Researcher: The binder covers a surface of a bacterial HicB family protein made up of an acid-rich helix, neighbouring strands and their loops.

The target sequence is: MMKYKGYVGVAQYDSEAEILHGEVMNIKDVVTFQATSVEELRIAFQESVDDYLDFCAERGEEPSKPYSGQLTLRISPENHQLITIAAYKAGKSLNQWIAEHIQQDAEKEVGTLI

The starting design, a 78-residue minibinder, is: SGGGERAAKLARLAIRVKDFIKWARNYMKHHRHDARELKRLYPHIEVFKIQARELGSSELLAQLEELERALDVLYYAN

Predicted structure:
Amino acid sequence: MMKYKGYVGVAQYDSEAEILHGEVMNIKDVVTFQATSVEELRIAFQESVDDYLDFCAERGEEPSKPYSGQLTLRISPENHQLITIAAYKAGKSLNQWIAEHIQQDAEKEVGTLI
Amino acid sequence: SGGGERAAKLARLAIRVKDFIKWARNYMKHHRHDARELKRLYPHIEVFKIQARELGSSELLAQLEELERALDVLYYAN
């Protein structure tokens, strides 16, 4: 997983095409990039973000915003009470407690960023 | 100075277009009967064509137009 100017790029190896294929997350229009090496993949990602931003500017269009870090959660009343108590017992704000636990679970599933 | 920058941009675009076409042809092969998936390629082709026109590359434009023609055949057959 790669980060550039607040955008996130995710890539995988396409074994049939024998190429690395990536997508820029958080853009309303699908933006992709490809490369034959990890070094070129990082460069292609950054170039695709810059091209997207230049394209928006030339057209007078506002680009999709990067991930802001703000979101709305809808959870059960029971879970809301549980996490509020858990945060209190940990000496943390509810937001702080949630952010730390979400990060831990997400990193476990996605793997360590390089 | 402008010519050097243009040449460098064109060299980078050529690499990206080549890699994109390689991936896209395989994607079209696997999704040849799925109009929704095929349709997803058109924005990418258009962005590259705009960049090729801006840099004055008729060669890259021809490559992208060839891909687009192949895509049209598959897309409109569905």

How do the two fit together?

Modeller: All the structures and outcomes discussed here are computed predictions, and none is an experimental measurement. The binder's first helix runs from target E40 and E47, across strand residues Q34, I19 and H21, to the loop at E16. Its second helix meets target V30 and T32, and the target's helix around D51 and F55. The starting design is the current lead until a mutant outperforms it.

Researcher: What happens with F20→Y + K22→M, both in the binder's first helix?

Modeller: The pair is predicted to be damaging. In the current lead, F20 rests against target Q34, while K22 lies on target I19 and hydrogen-bonds to the backbone of target E18. Methionine cannot donate that bond, which may contribute, but the mutant cannot be placed reliably on the target and neither substitution can be singled out.

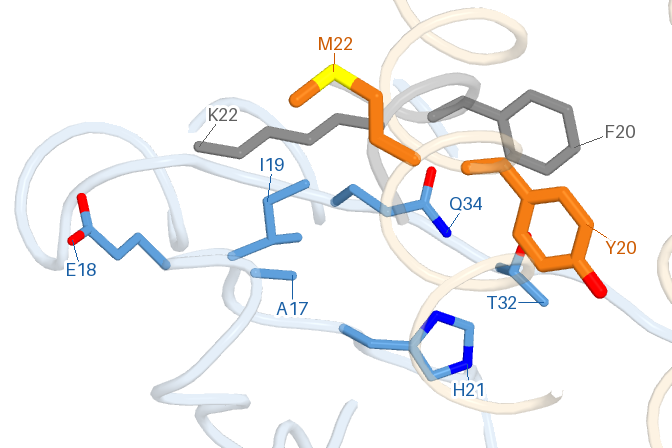
Binder F20→Y + K22→M near target E18, I19 and Q34, with old side chains in gray, new ones in orange and target residues in blue. Dashes in these pictures mark polar contacts in a single prediction; the discussion ignores those that don't recur across predictions.

Researcher: And D19→L + R40→D, one in each contacting helix?

Modeller: This mutant underperforms in silico. Binder D19 normally sits against target I19 and Q34, and binder R40 grazes target E23 and V30. An aspartate near target E23 could be repelled, though the mutant's position is uncertain and the leucine could equally be responsible.

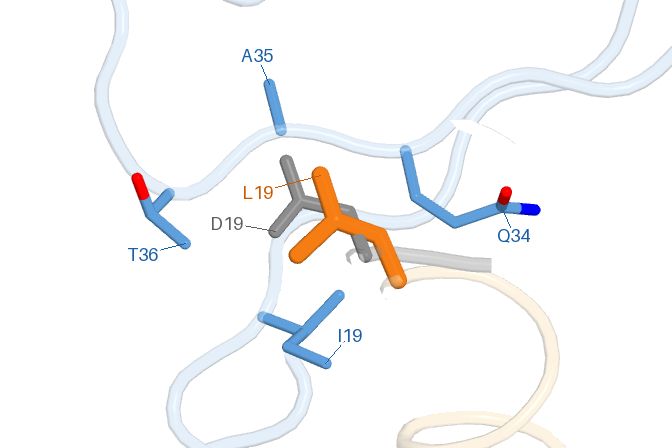
Binder D19→L beside target I19, Q34, A35 and T36.

Researcher: How does W23→T + R40→Q fare?

Modeller: It is predicted to impair binding severely, and yields no dependable arrangement of the complex. Binder W23, in the first helix, covers target I19, H21 and Q34 and hydrogen-bonds to H21. Threonine is far too small to span those strands. Since binder R40 makes only glancing contact, losing the tryptophan is the likelier cause, although the pair does not prove it.

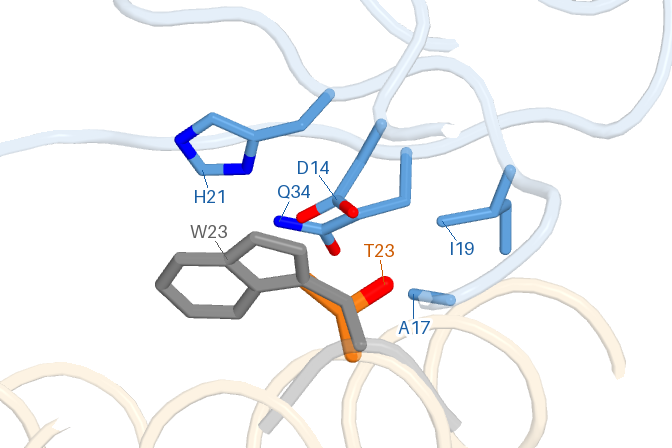
Binder W23→T, overlaid on the current lead's pose, with target I19, H21 and Q34.

Researcher: What about R12→E alone, earlier in the first helix?

Modeller: That is predicted to be highly damaging. Binder R12 forms salt bridges with target E40 and E47. The mutant's contacts cannot be trusted, but reversing the charge presumably turns attraction to both acids into repulsion.

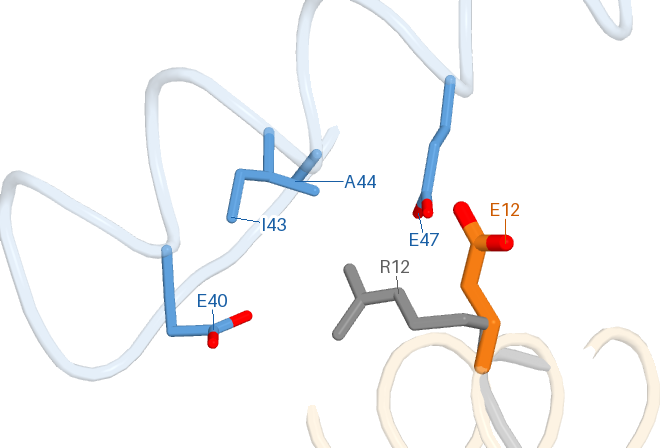
Binder R12→E, superimposed on the current lead's pose, near target E40 and E47.

Researcher: What does R16→K do, one turn along?

Modeller: It is predicted to impair binding. Binder R16 lies along target E47 and forms salt bridges with both E47 and D51. Lysine keeps the charge, yet no clear binding mode emerges. This suggests that arginine's reach and its broad, flat head, with several hydrogen-bond donors, help it engage two acids at once.

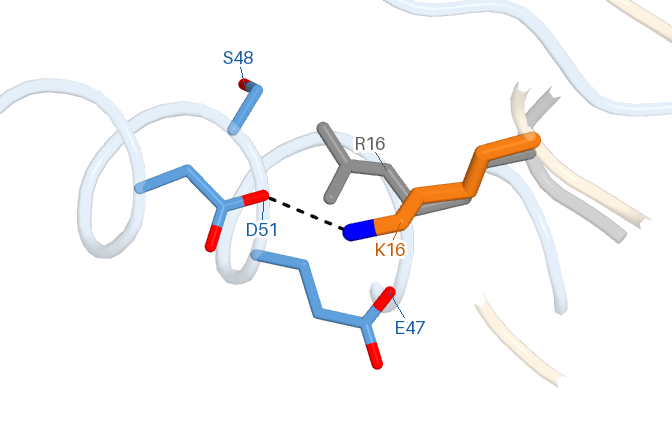
Binder R16→K facing target E47, S48 and D51.

Researcher: How about N26→K + E54→N?

Modeller: The combination underperforms in silico, so the starting design remains the current lead. Binder N26, in the first helix, nestles against target loop residues E16 and A17. Binder E54, in the second, sits near the like charge of target E58. Both substitutions look reasonable on charge alone, and without a reliable placement of the mutant, the contacts leave the result unexplained.

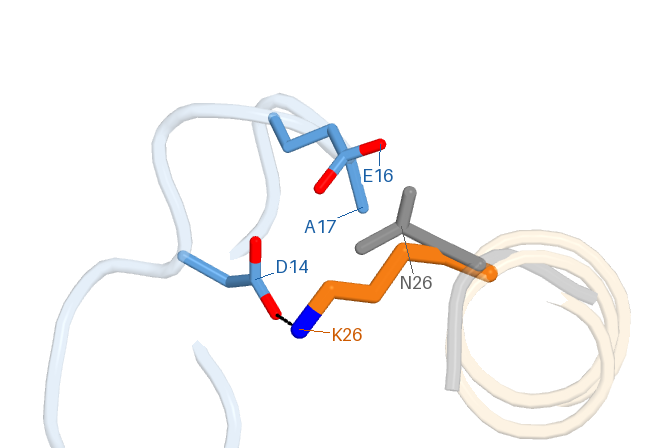
Binder N26→K next to target D14, E16 and A17.

Researcher: What comes of I50→F, in the second helix?

Modeller: It is predicted to improve binding greatly, and this mutant becomes the current lead. The isoleucine touches only target F55, whereas phenylalanine lies against target D54, F55 and E58. The longer side chain appears to cover this part of the target's helix more fully. Elsewhere, binder V47 settles onto target D51 and F55, and binder R16 gains a hydrogen bond to target S48, although binder Q51 loses its bond to target D51.

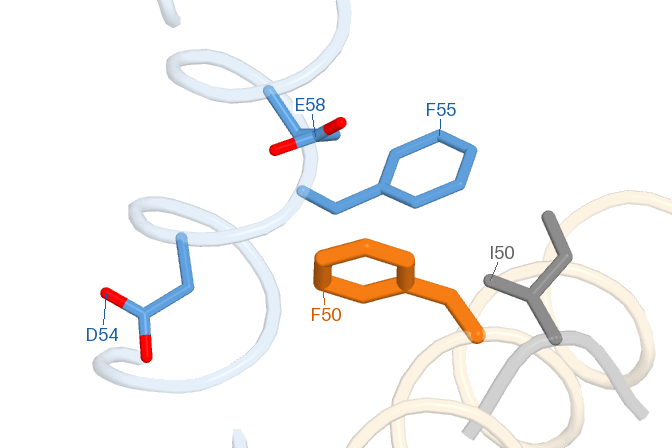
Binder I50→F with target D54, F55 and E58.

Researcher: With F50 in place, what does N26→V + E54→K do?

Modeller: The pair is predicted to be advantageous, and both substitutions are carried forward. Binder V26 rests on target E16 and A17, as the asparagine does. Binder E54 has no stable contact in the F50 design, but lysine there forms a salt bridge with target D54, and binder Q51 gains a hydrogen bond to the same aspartate. A positive charge facing this acidic helix is a plausible source of the gain, but valine's share cannot be separated.

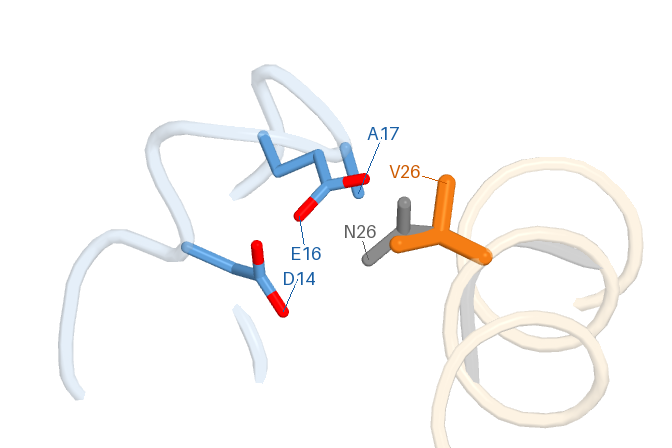
Binder N26→V alongside target D14, E16 and A17.

Researcher: What is the effect of R16→G?

Modeller: The mutant underperforms by a wide margin in silico. Arginine supplies salt bridges to target E47 and D51 and a hydrogen bond to target S48, while glycine makes no lasting contact. Losing that network probably explains the drop, and glycine may also loosen the binder's first helix.

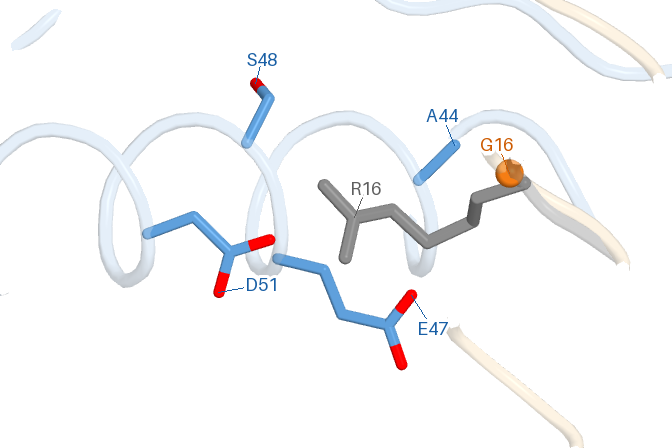
Binder R16→G opposite target E47, S48 and D51.

Researcher: And F50→L?

Modeller: Leucine is predicted to be tolerated, with no clear change, so the current lead keeps F50. It touches target F55 and E58 but not D54. Binder E46 gains contact with target F55 and binder K54 a salt bridge to target E58, while binder H44 loses a hydrogen bond to target T32. An aromatic ring therefore seems unnecessary. Leucine and phenylalanine both reach target E58, which isoleucine, branched closer to the backbone, does not, so shape may be what counts.

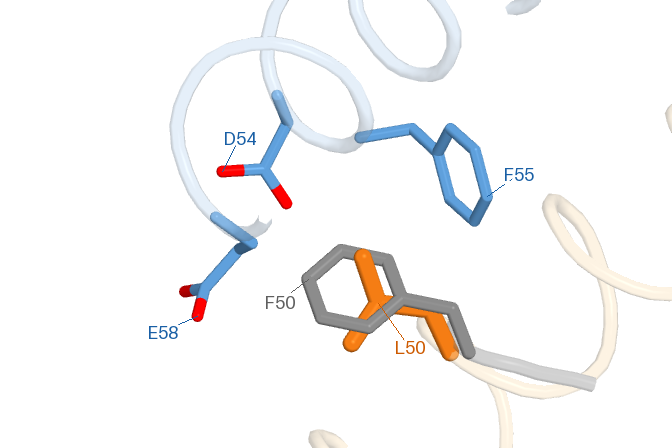
Binder F50→L near target D54, F55 and E58.

Researcher: Where does R16→S + K22→G land?

Modeller: It is predicted to be very damaging. Serine merely brushes target E47, giving up the arginine's salt bridges and hydrogen bond. Glycine gives up the lysine's contacts with target E18 and I19. The other substitutions at binder position 16 suggest that losing arginine could be enough, so the cost of losing K22 is unknown.

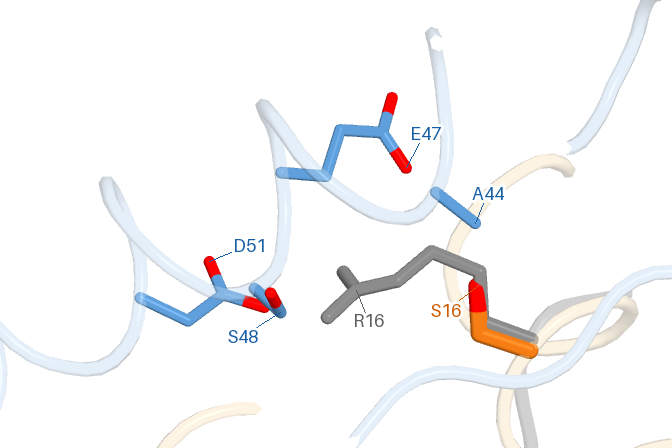
Binder R16→S with target A44, E47, S48 and D51.

Researcher: What about K29→R, late in the first helix?

Modeller: Predicted binding is essentially unchanged, and K29 stays. Either side chain forms a salt bridge with E16 in the target's loop, so this site appears to accept both forms of positive charge.

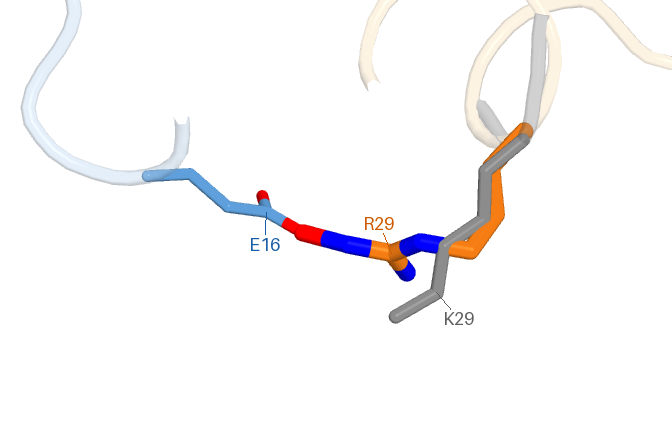
Binder K29→R beside target E16.

Researcher: How does R40→I compare?

Modeller: It performs about level with the current lead in silico and is not adopted. The arginine only skims target E23 and V30, and isoleucine skims V30 alone. With so little contact on either side of the comparison, there is probably little to lose.

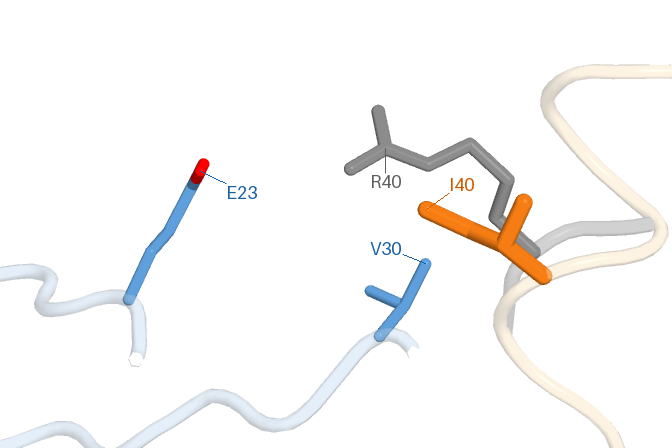
Binder R40→I near target E23 and V30.

Researcher: What happens with R12→K + D19→I?

Modeller: Together they are predicted to impair binding sharply. Lysine keeps the salt bridge to target E47 but lacks arginine's second one, to target E40. The new isoleucine retains contact with target I19 and Q34 and adds A35 and T36, while binder K22 shifts its hydrogen bond from the backbone of target E18 to that of A17. Broader contact is thus no guarantee of a gain. The missing salt bridge is a plausible cause, though the isoleucine may also hurt.

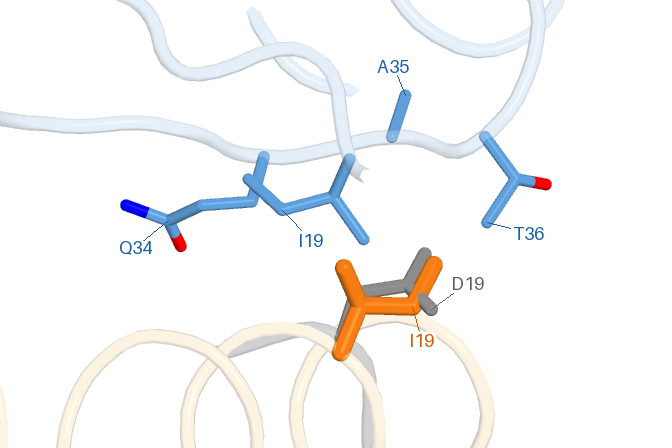
Binder D19→I among target I19, Q34, A35 and T36.

Researcher: And H44→P, in the second helix?

Modeller: This mutant strongly outperforms the current lead in silico and takes its place. Histidine contacts target V30, V31 and T32 and hydrogen-bonds to T32, whereas proline touches only V30. Binder P43 now also meets target V30, and binder W23 extends to target D14. The contacts alone do not readily explain so large a gain. One possibility is that a compact, rigid, nonpolar ring suits the target's valine and lets the binder seat itself better.

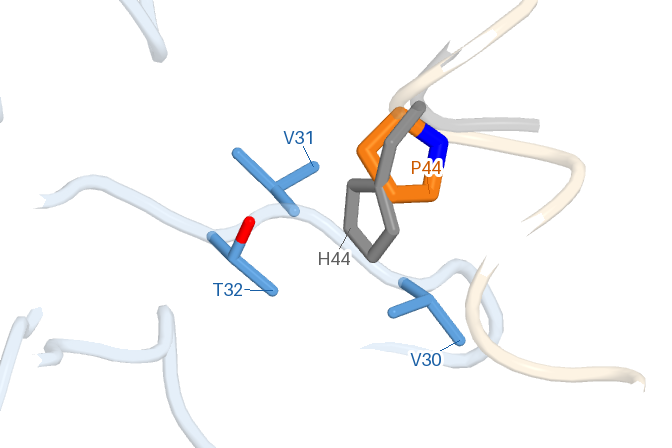
Binder H44→P with target V30, V31 and T32.

Researcher: On that background, what does D19→K + F20→D do?

Modeller: The pair is predicted to be severely damaging. Lysine keeps the contacts with target I19 and Q34, adding a hydrogen bond to target T36 and a salt bridge to target E40. Aspartate replaces phenylalanine's packing against target Q34 with a hydrogen bond. Binder Q51 and K54 also gain polar contacts with target D51. However, binder R16, now touching target A44, loses its packing on target E47 and its bond to S48, and binder K22 loses its bond to the backbone of target E18. The new interactions may come at the expense of better ones.

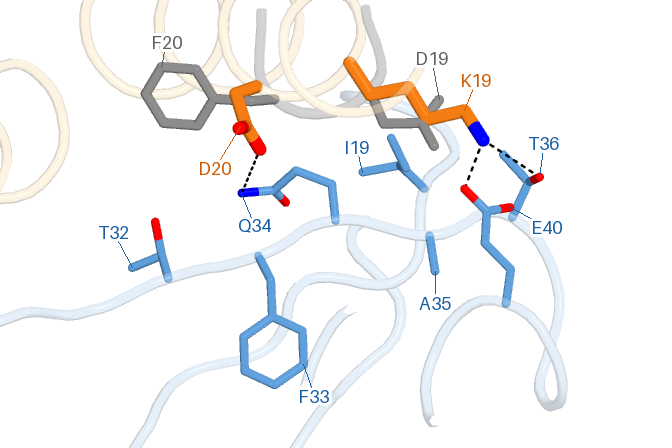
Binder D19→K + F20→D near target I19, Q34, T36 and E40.

Researcher: How about A7→E + L55→A?

Modeller: These are predicted to be neutral together, and neither is kept. Binder positions 7, in the first helix, and 55, in the second, make no persistent contact with the target before or after, which fits the outcome.

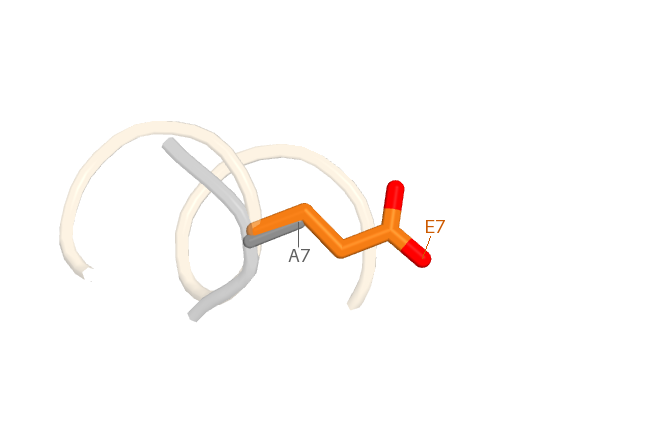
Binder A7→E, with no target residue close enough to be drawn.

Researcher: What does F20→S do by itself?

Modeller: Serine is predicted to be tolerated without a clear benefit, so F20 remains. It hydrogen-bonds to target Q34 where the ring packs against it. Binder K22 moves its backbone bond from target E18 to A17, and binder W23 loses its bond to target H21. Bulk seems dispensable here, so loss of the ring alone probably does not account for the outcome of D19→K + F20→D.

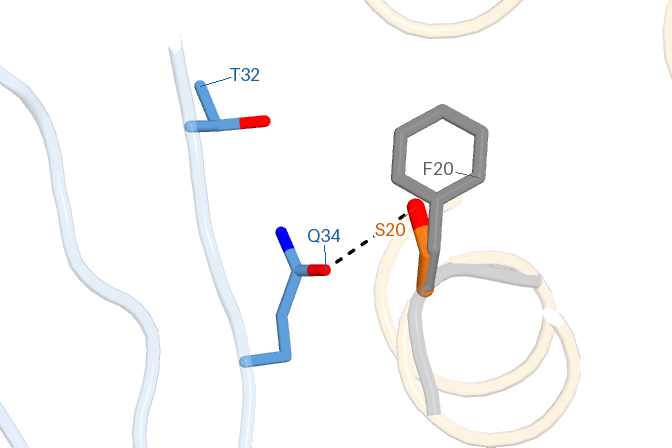
Binder F20→S beside target T32 and Q34.

Researcher: Which design is best overall?

Modeller: It is the starting design with N26→V + H44→P + I50→F + E54→K. It far outperforms the start in silico, and its interface is modelled with confidence.

Its sequence is: SGGGERAAKLARLAIRVKDFIKWARVYMKHHRHDARELKRLYPPIEVFKFQARKLGSSELLAQLEELERALDVLYYAN

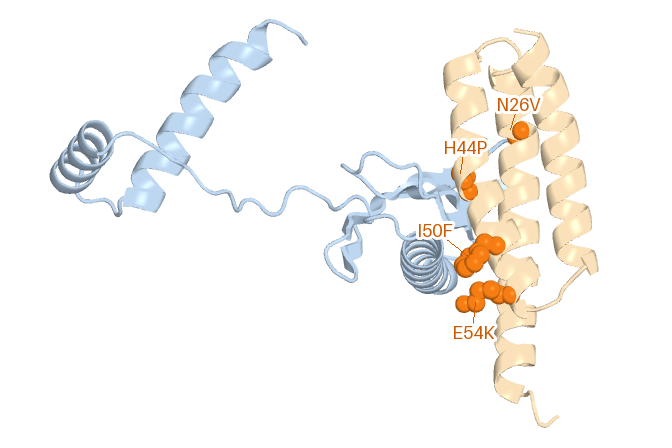
The whole final complex, with the target in pale blue, the binder in pale orange and the side chains that differ from the start as orange spheres.

Researcher: So what does this target want from a binder?

Modeller: The predictions favor positive charge along the target's acidic helix, above all binder R12 bridging target E40 and E47, and binder R16 engaging target E47, S48 and D51. Further along, they favor phenylalanine or leucine over isoleucine at binder position 50, against target F55 and E58. Binder K54, paired with target D54, is favored in combination with binder V26 on the target's loop.

Over the strands, the preferred designs keep the broad ring of binder W23 on target I19, H21 and Q34, flanked by binder D19 and K22, though the evidence for all three comes from paired substitutions. Proline is strongly favored over histidine at binder position 44, beside target V30. There is latitude elsewhere in the binder, with serine accepted at 20, arginine at 29 and isoleucine at 40.

The predictions argue against an acid at binder position 12, against small residues or even lysine at 16, and against adding contacts around position 19 while those of the two arginines are eroded.